The starting design was an antibody Fv set against a bacterial toxin of the type II toxin-antitoxin RelE/ParE family, with both chains gathered around one target helix.

Target sequence: MSWRVEVGRDAKKELARLPASAQKRVARAILSLEVDPCPSGCKKLRNRDGWRVRVGDYRILYFADKPARRINVGVIAHRKDIYRK

Starting design: VH: EVQLQESGPSLVKPSQTLSLTCSVTGDSLRDFIVSWIRKFPGNKLEYMGYIFGRILQHYHPSLKSRISITRDTSKNQHYLQLSSVTTEDTATYYCANDDFEYWGEGTLVTVSA VL: DIVLTQSPATLSVTPGDSVSLSCRASQSVNNYLHWYQQKSHESPRLLIKYASTSVSGIPSRFSGSGSGTDFTLSINSVETEDFGMYFCQQSSVSQVTFGGGTKLEIK

Every structure and outcome described here comes from a model's prediction, and none from an experiment. Numbering runs sequentially along each chain, with no antibody scheme applied.

The target's Lys24 lay in the middle of the site, packed against heavy Ile33, Tyr50 and Asp98 and hydrogen-bonded to heavy Ser35 and the backbone of heavy Asp98. That aspartate also formed a salt bridge with target Arg28. CDR-H2 covered the hydrophobic surface around target Ala27 and Leu31 and reached a neighbouring strand, while the light chain held the stretch from target Ala16 to Gln23.

The first candidate, heavy Asp31→Tyr/light Val93→Ala, was expected to be a much weaker binder than the start. Heavy Asp31 had hydrogen-bonded through its backbone to target Arg28 and rested against Leu31, while light Val93 only grazed target Pro19 and Ala20. The variant could not be placed with confidence. A bulky ring may have crowded the helix, but the two mutations were not tested separately.

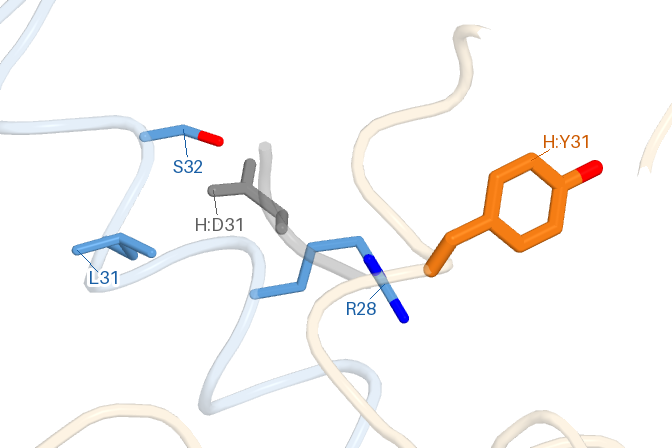
Heavy Asp31→Tyr near target Arg28, Leu31 and Ser32, with the variant laid onto the earlier pose, the old side chain gray, the new one orange and target residues blue. Dashes in these pictures mark polar contacts in a single prediction; the text follows the consensus of the predictions, so the two can differ.

Heavy Arg54→Ser was predicted to be damaging. In CDR-H2, the arginine had packed against target Arg4 despite their like charges, hydrogen-bonded to the backbone of Val5 and formed a salt bridge with Glu34. Serine gave no reliable pose, perhaps because it was too short to anchor the loop to the strand.

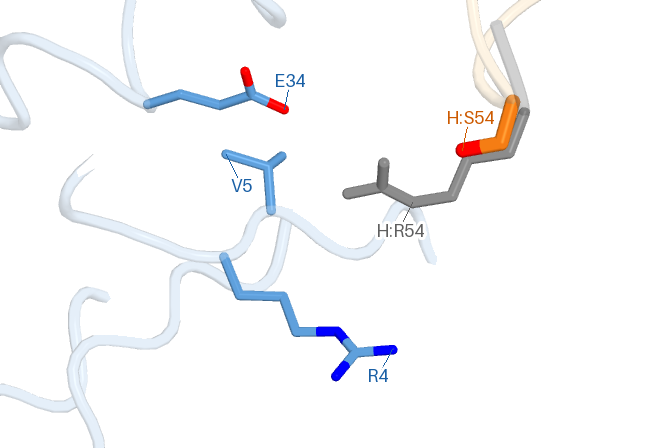
Heavy Arg54→Ser beside target Arg4, Val5 and Glu34.

Heavy Leu56→Phe/light Ser94→Asp was expected to hurt badly. The leucine had sat against target Leu15, Gln23 and Ala27, and the serine had hydrogen-bonded to target Gln23 and the backbone of Ala16. The modelled complex became uncertain. A ring might not fit the leucine's space, and aspartate cannot donate a hydrogen bond as a hydroxyl does, so either could have been responsible.

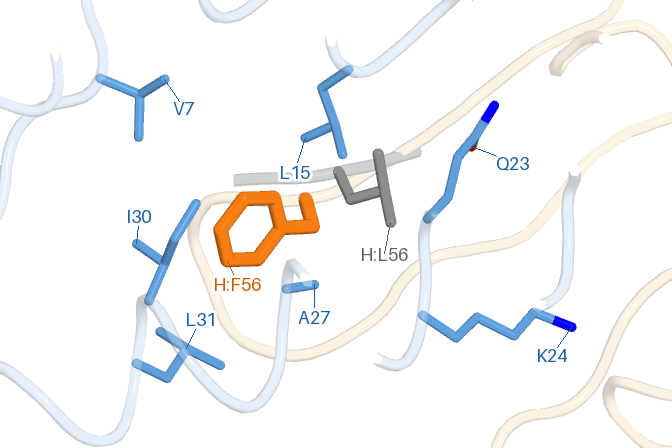
Heavy Leu56→Phe among target Leu15, Gln23, Ala27 and their neighbours.

With heavy Phe32→Tyr/Arg54→Asp, a far weaker binder was expected. Heavy Phe32 had only brushed target Arg28, whereas heavy Arg54 had tied the loop to the strand. No dependable pose emerged. A short acid near target Glu34 is a plausible cause, although the added tyrosine hydroxyl cannot be excluded.

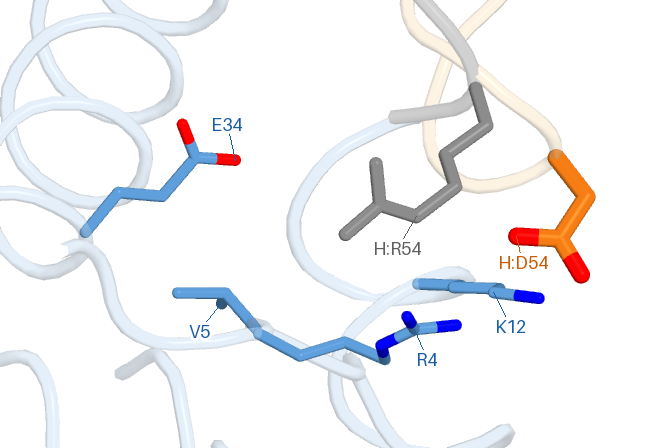
Heavy Arg54→Asp with target Arg4, Val5, Lys12 and Glu34.

Heavy Ile33→Thr/Arg54→His was predicted to be advantageous, and it became the running best. The threonine gave up the isoleucine's packing on target Lys24. The histidine kept the hydrogen bond to the target Val5 backbone while shedding both the Glu34 salt bridge and the like-charge encounter with Arg4. Heavy Ile55 also gained packing on target Ile30. The salt bridge was apparently dispensable, and histidine may have offered reach that serine and aspartate lacked, though this pair did not show which mutation supplied the gain.

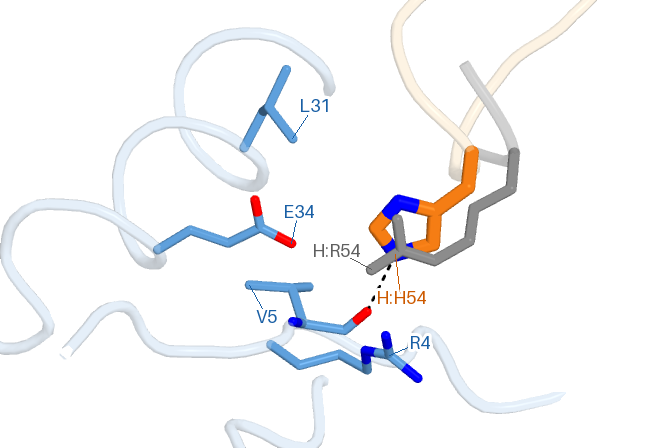
Heavy Arg54→His near target Arg4, Val5, Leu31 and Glu34.

On that background, heavy Asp98→Tyr/light Ser92→Val was predicted to be severely damaging. Heavy Asp98, in CDR-H3, had engaged both target Lys24 and Arg28, while light Ser92 lay loosely beside target Leu18, Pro19 and Ala20. The variant had no trustworthy placement. Removing an acid from between two basic residues seems the likelier problem, but it was not isolated.

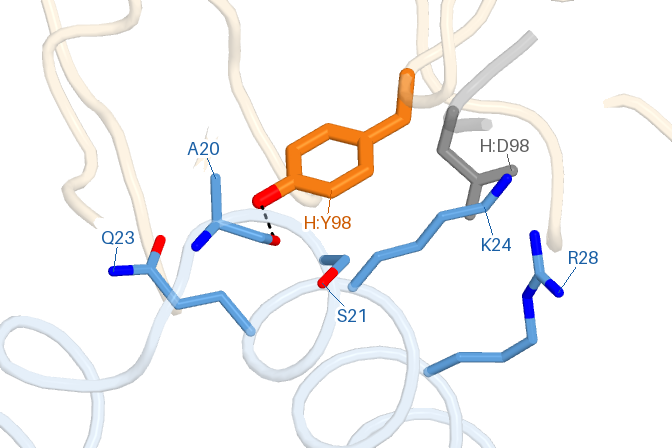
Heavy Asp98→Tyr with target Lys24, Arg28 and nearby helix residues.

Heavy Asp98→Thr/light Tyr32→Asp/light Ser91→Gly was expected to be a much weaker binder than the running best. Besides removing the partner of target Arg28, it took away the light-chain ring that packed on target Pro19. It also replaced a serine that hydrogen-bonded to target Ser21 and, backbone to backbone, to Ala20. The pose was again unresolved, and with three contact residues changed, the loss could not be assigned to one.

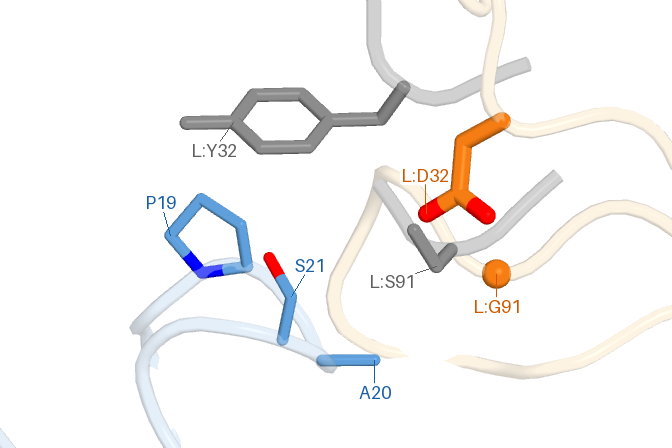
Light Ser91→Gly and Tyr32→Asp beside target Pro19, Ala20 and Ser21.

Heavy Phe52→Val was expected to help greatly and took over as the running best. The phenylalanine had packed on target Ala27, Arg28 and Leu31. Valine kept the first two, and heavy Tyr47 gained a hydrogen bond to target Lys24. Alanine leaves a shallow patch on a helix, and a compact hydrophobic side chain there may have let the antibody settle more comfortably.

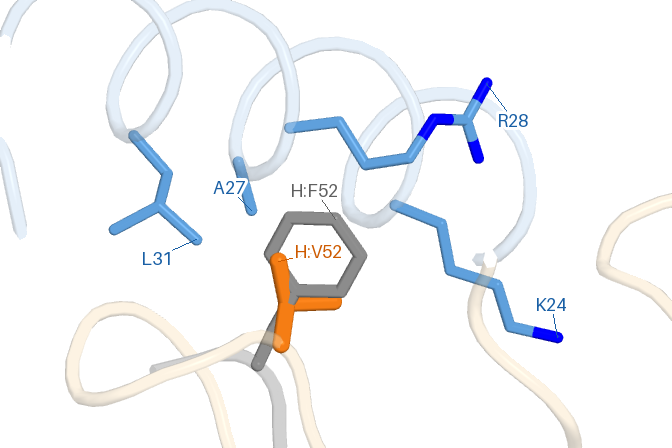
Heavy Phe52→Val facing target Lys24, Ala27, Arg28 and Leu31.

A weaker binder was expected from heavy Ile55→Leu. Isoleucine had packed on target Val7, Ala27, Ile30 and Leu31. Leucine retained Ile30 and Leu31 but traded Val7 and Ala27 for Val5. Since the two side chains are isomers, shape was the likely difference, with isoleucine's branch near the backbone better suited to the space between helix and strand.

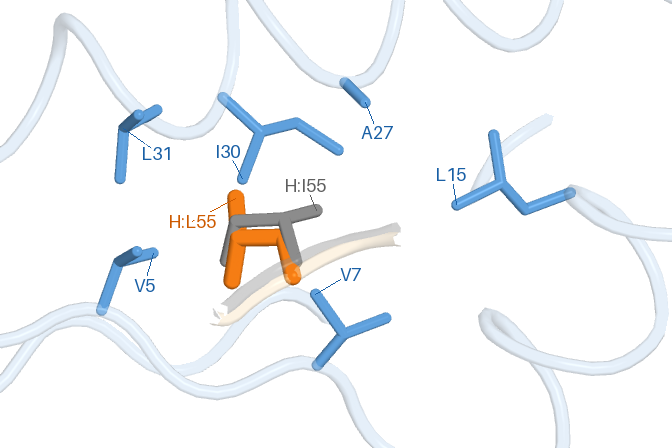
Heavy Ile55→Leu among target Val5, Val7, Ala27, Ile30 and Leu31.

Heavy Asp31→Asn was predicted to be tolerated, with no real change, and was not carried forward. By this stage the aspartate made only glancing contact with target Arg28 and Ser32. Asparagine formed a hydrogen bond to target Ser32, but such a bond at an interface edge competes with water and may be worth little.

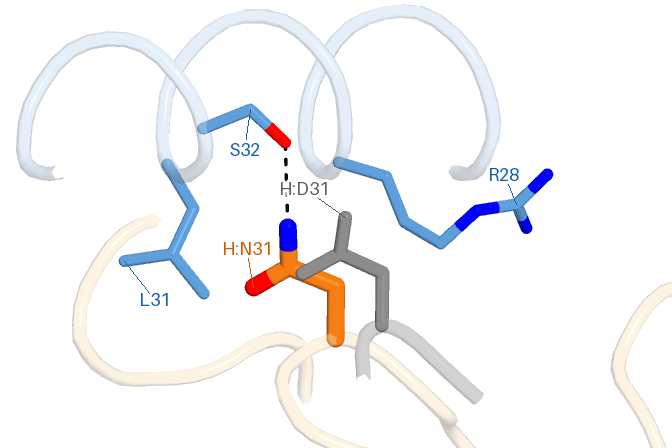
Heavy Asp31→Asn near target Arg28, Leu31 and Ser32.

Light Ser92→Asp was expected to hurt. Both side chains lay at the fringe of target Leu18, Pro19 and Ala20, so the contacts did not explain the result. A charge beside this nonpolar turn may have been unfavorable, or CDR-L3 itself may have been disturbed.

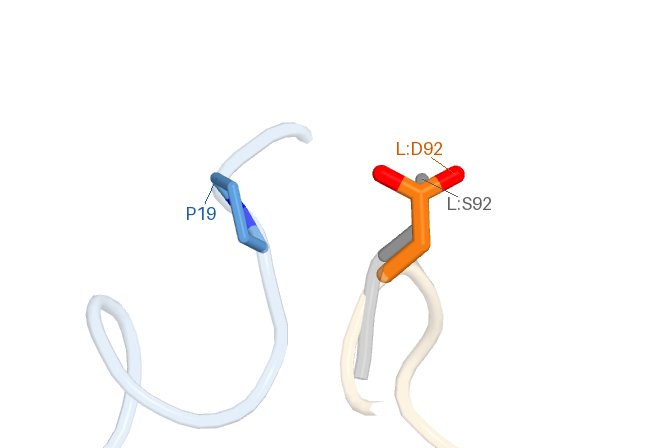
Light Ser92→Asp next to target Pro19.

Heavy Thr33→Ile, a return to the starting residue, was predicted to be damaging. Threonine had only skimmed target Arg28. Isoleucine packed on both target Lys24 and Arg28, but heavy Val52 lost its own packing on Arg28, suggesting that the larger side chain got in its neighbour's way. This isolated a preference for threonine, at least alongside heavy Val52.

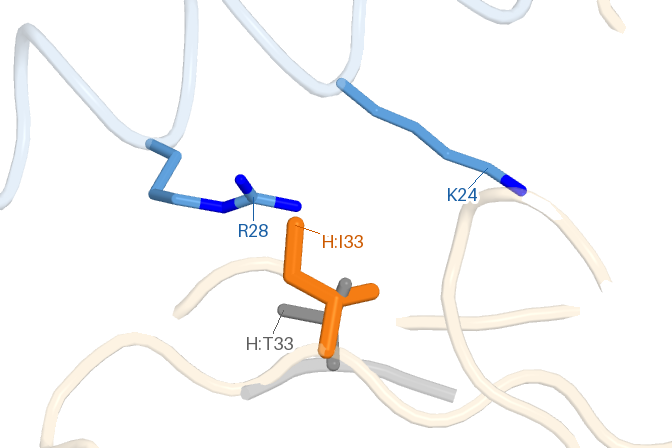
Heavy Thr33→Ile with target Lys24 and Arg28.

The candidate with heavy Arg30→Lys/light Val93→Thr was expected to be a weaker binder. Lysine lost the arginine's faint contact with target Val35, while threonine stayed as loosely associated with target Ala20 as valine had been. Next door, light Ser94 lost its hydrogen bond to target Gln23, which could reflect a shift in CDR-L3.

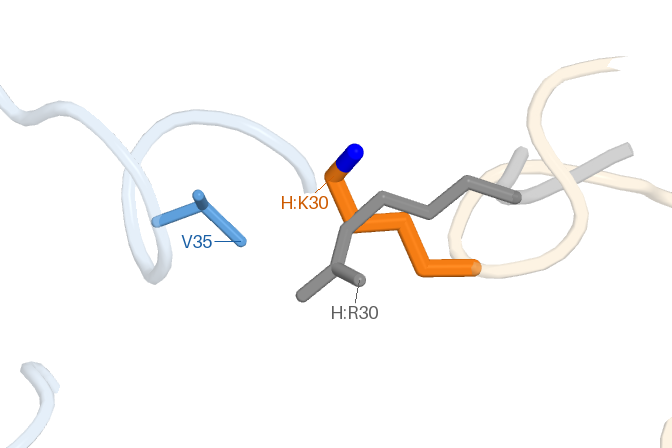
Heavy Arg30→Lys near target Val35.

Heavy Arg30→Lys/Asp31→Asn was expected neither to help nor to hurt, leaving the running best in place. The lysine again had no lasting target contact, and the asparagine again hydrogen-bonded to target Ser32. As the asparagine had been neutral alone, the lysine appeared harmless too, which pointed to light Val93→Thr as the likelier cause of the preceding loss.

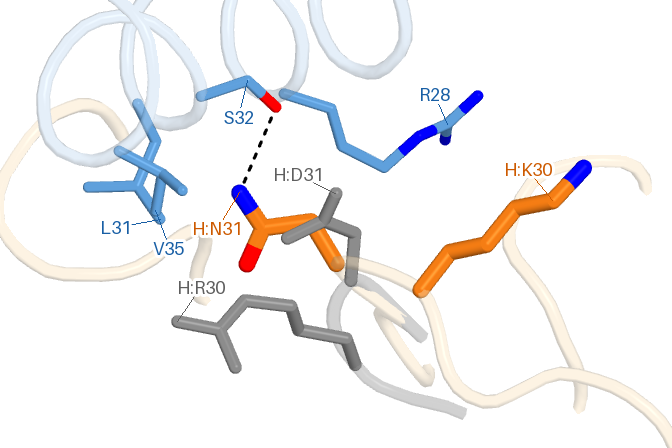
Heavy Asp31→Asn and Arg30→Lys with target Arg28, Leu31, Ser32 and Val35.

Heavy Asp31→Asn/Phe32→Val/Leu56→Ala was expected to be a stronger binder and became the running best. Heavy Asn31 made a backbone hydrogen bond to target Arg28, and heavy position 32 had no consistent target contact before or after. Alanine exchanged the leucine's packing on target Leu15, Gln23 and Ala27 for a light touch on Leu15 and Ala27. Heavy Thr33 now packed on target Lys24, while heavy Tyr47 lost its bond to that lysine. Trimming two large side chains may have let the loops reseat, but no single mutation can take the credit.

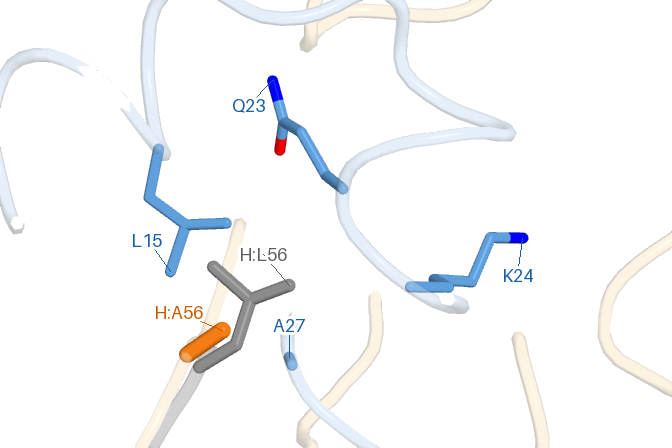
Heavy Leu56→Ala beside target Leu15, Gln23, Lys24 and Ala27.

That candidate was the best overall, with a confidently modelled interface, and was expected to be a far stronger binder than the start. It carried heavy Asp31→Asn/Phe32→Val/Ile33→Thr/Phe52→Val/Arg54→His/Leu56→Ala and an unchanged light chain.

Final design: VH: EVQLQESGPSLVKPSQTLSLTCSVTGDSLRNVTVSWIRKFPGNKLEYMGYIVGHIAQHYHPSLKSRISITRDTSKNQHYLQLSSVTTEDTATYYCANDDFEYWGEGTLVTVSA VL: DIVLTQSPATLSVTPGDSVSLSCRASQSVNNYLHWYQQKSHESPRLLIKYASTSVSGIPSRFSGSGSGTDFTLSINSVETEDFGMYFCQQSSVSQVTFGGGTKLEIK

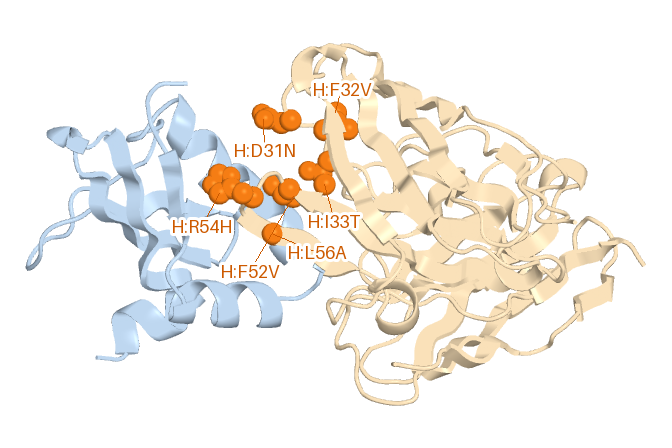
The whole final complex, with the target pale blue, the binder pale orange and side chains that differ from the start shown as orange spheres.

For this target, the predictions favored a binder centred on Lys24 and Arg28. Heavy Asp98 supplied an acid there, with polar support for Lys24 from heavy Ser35 and aromatic packing from heavy Tyr50. The hydrophobic patch around target Val7, Ala27, Ile30 and Leu31 preferred isoleucine to leucine at heavy 55, and the helix face preferred compact residues, valine at heavy 52 and threonine at heavy 33. Alanine sufficed at heavy 56 in the final combination. At heavy 54, the favored designs kept a side chain able to hydrogen-bond to the target Val5 backbone, with no need for a positive charge. On the light chain, they retained Tyr32 against target Pro19, Ser91 at Ala20 and Ser94 at Ala16 and Gln23.

The predictions argued against a short side chain at heavy 54, an acid at light 92 and extra bulk at heavy 33. Replacing heavy Asp98, adding rings at heavy 31 or 56 and changing light Val93 also looked risky, though these were only tested alongside other mutations. Overall, a close fit to the helix was favored over larger side chains making more contacts.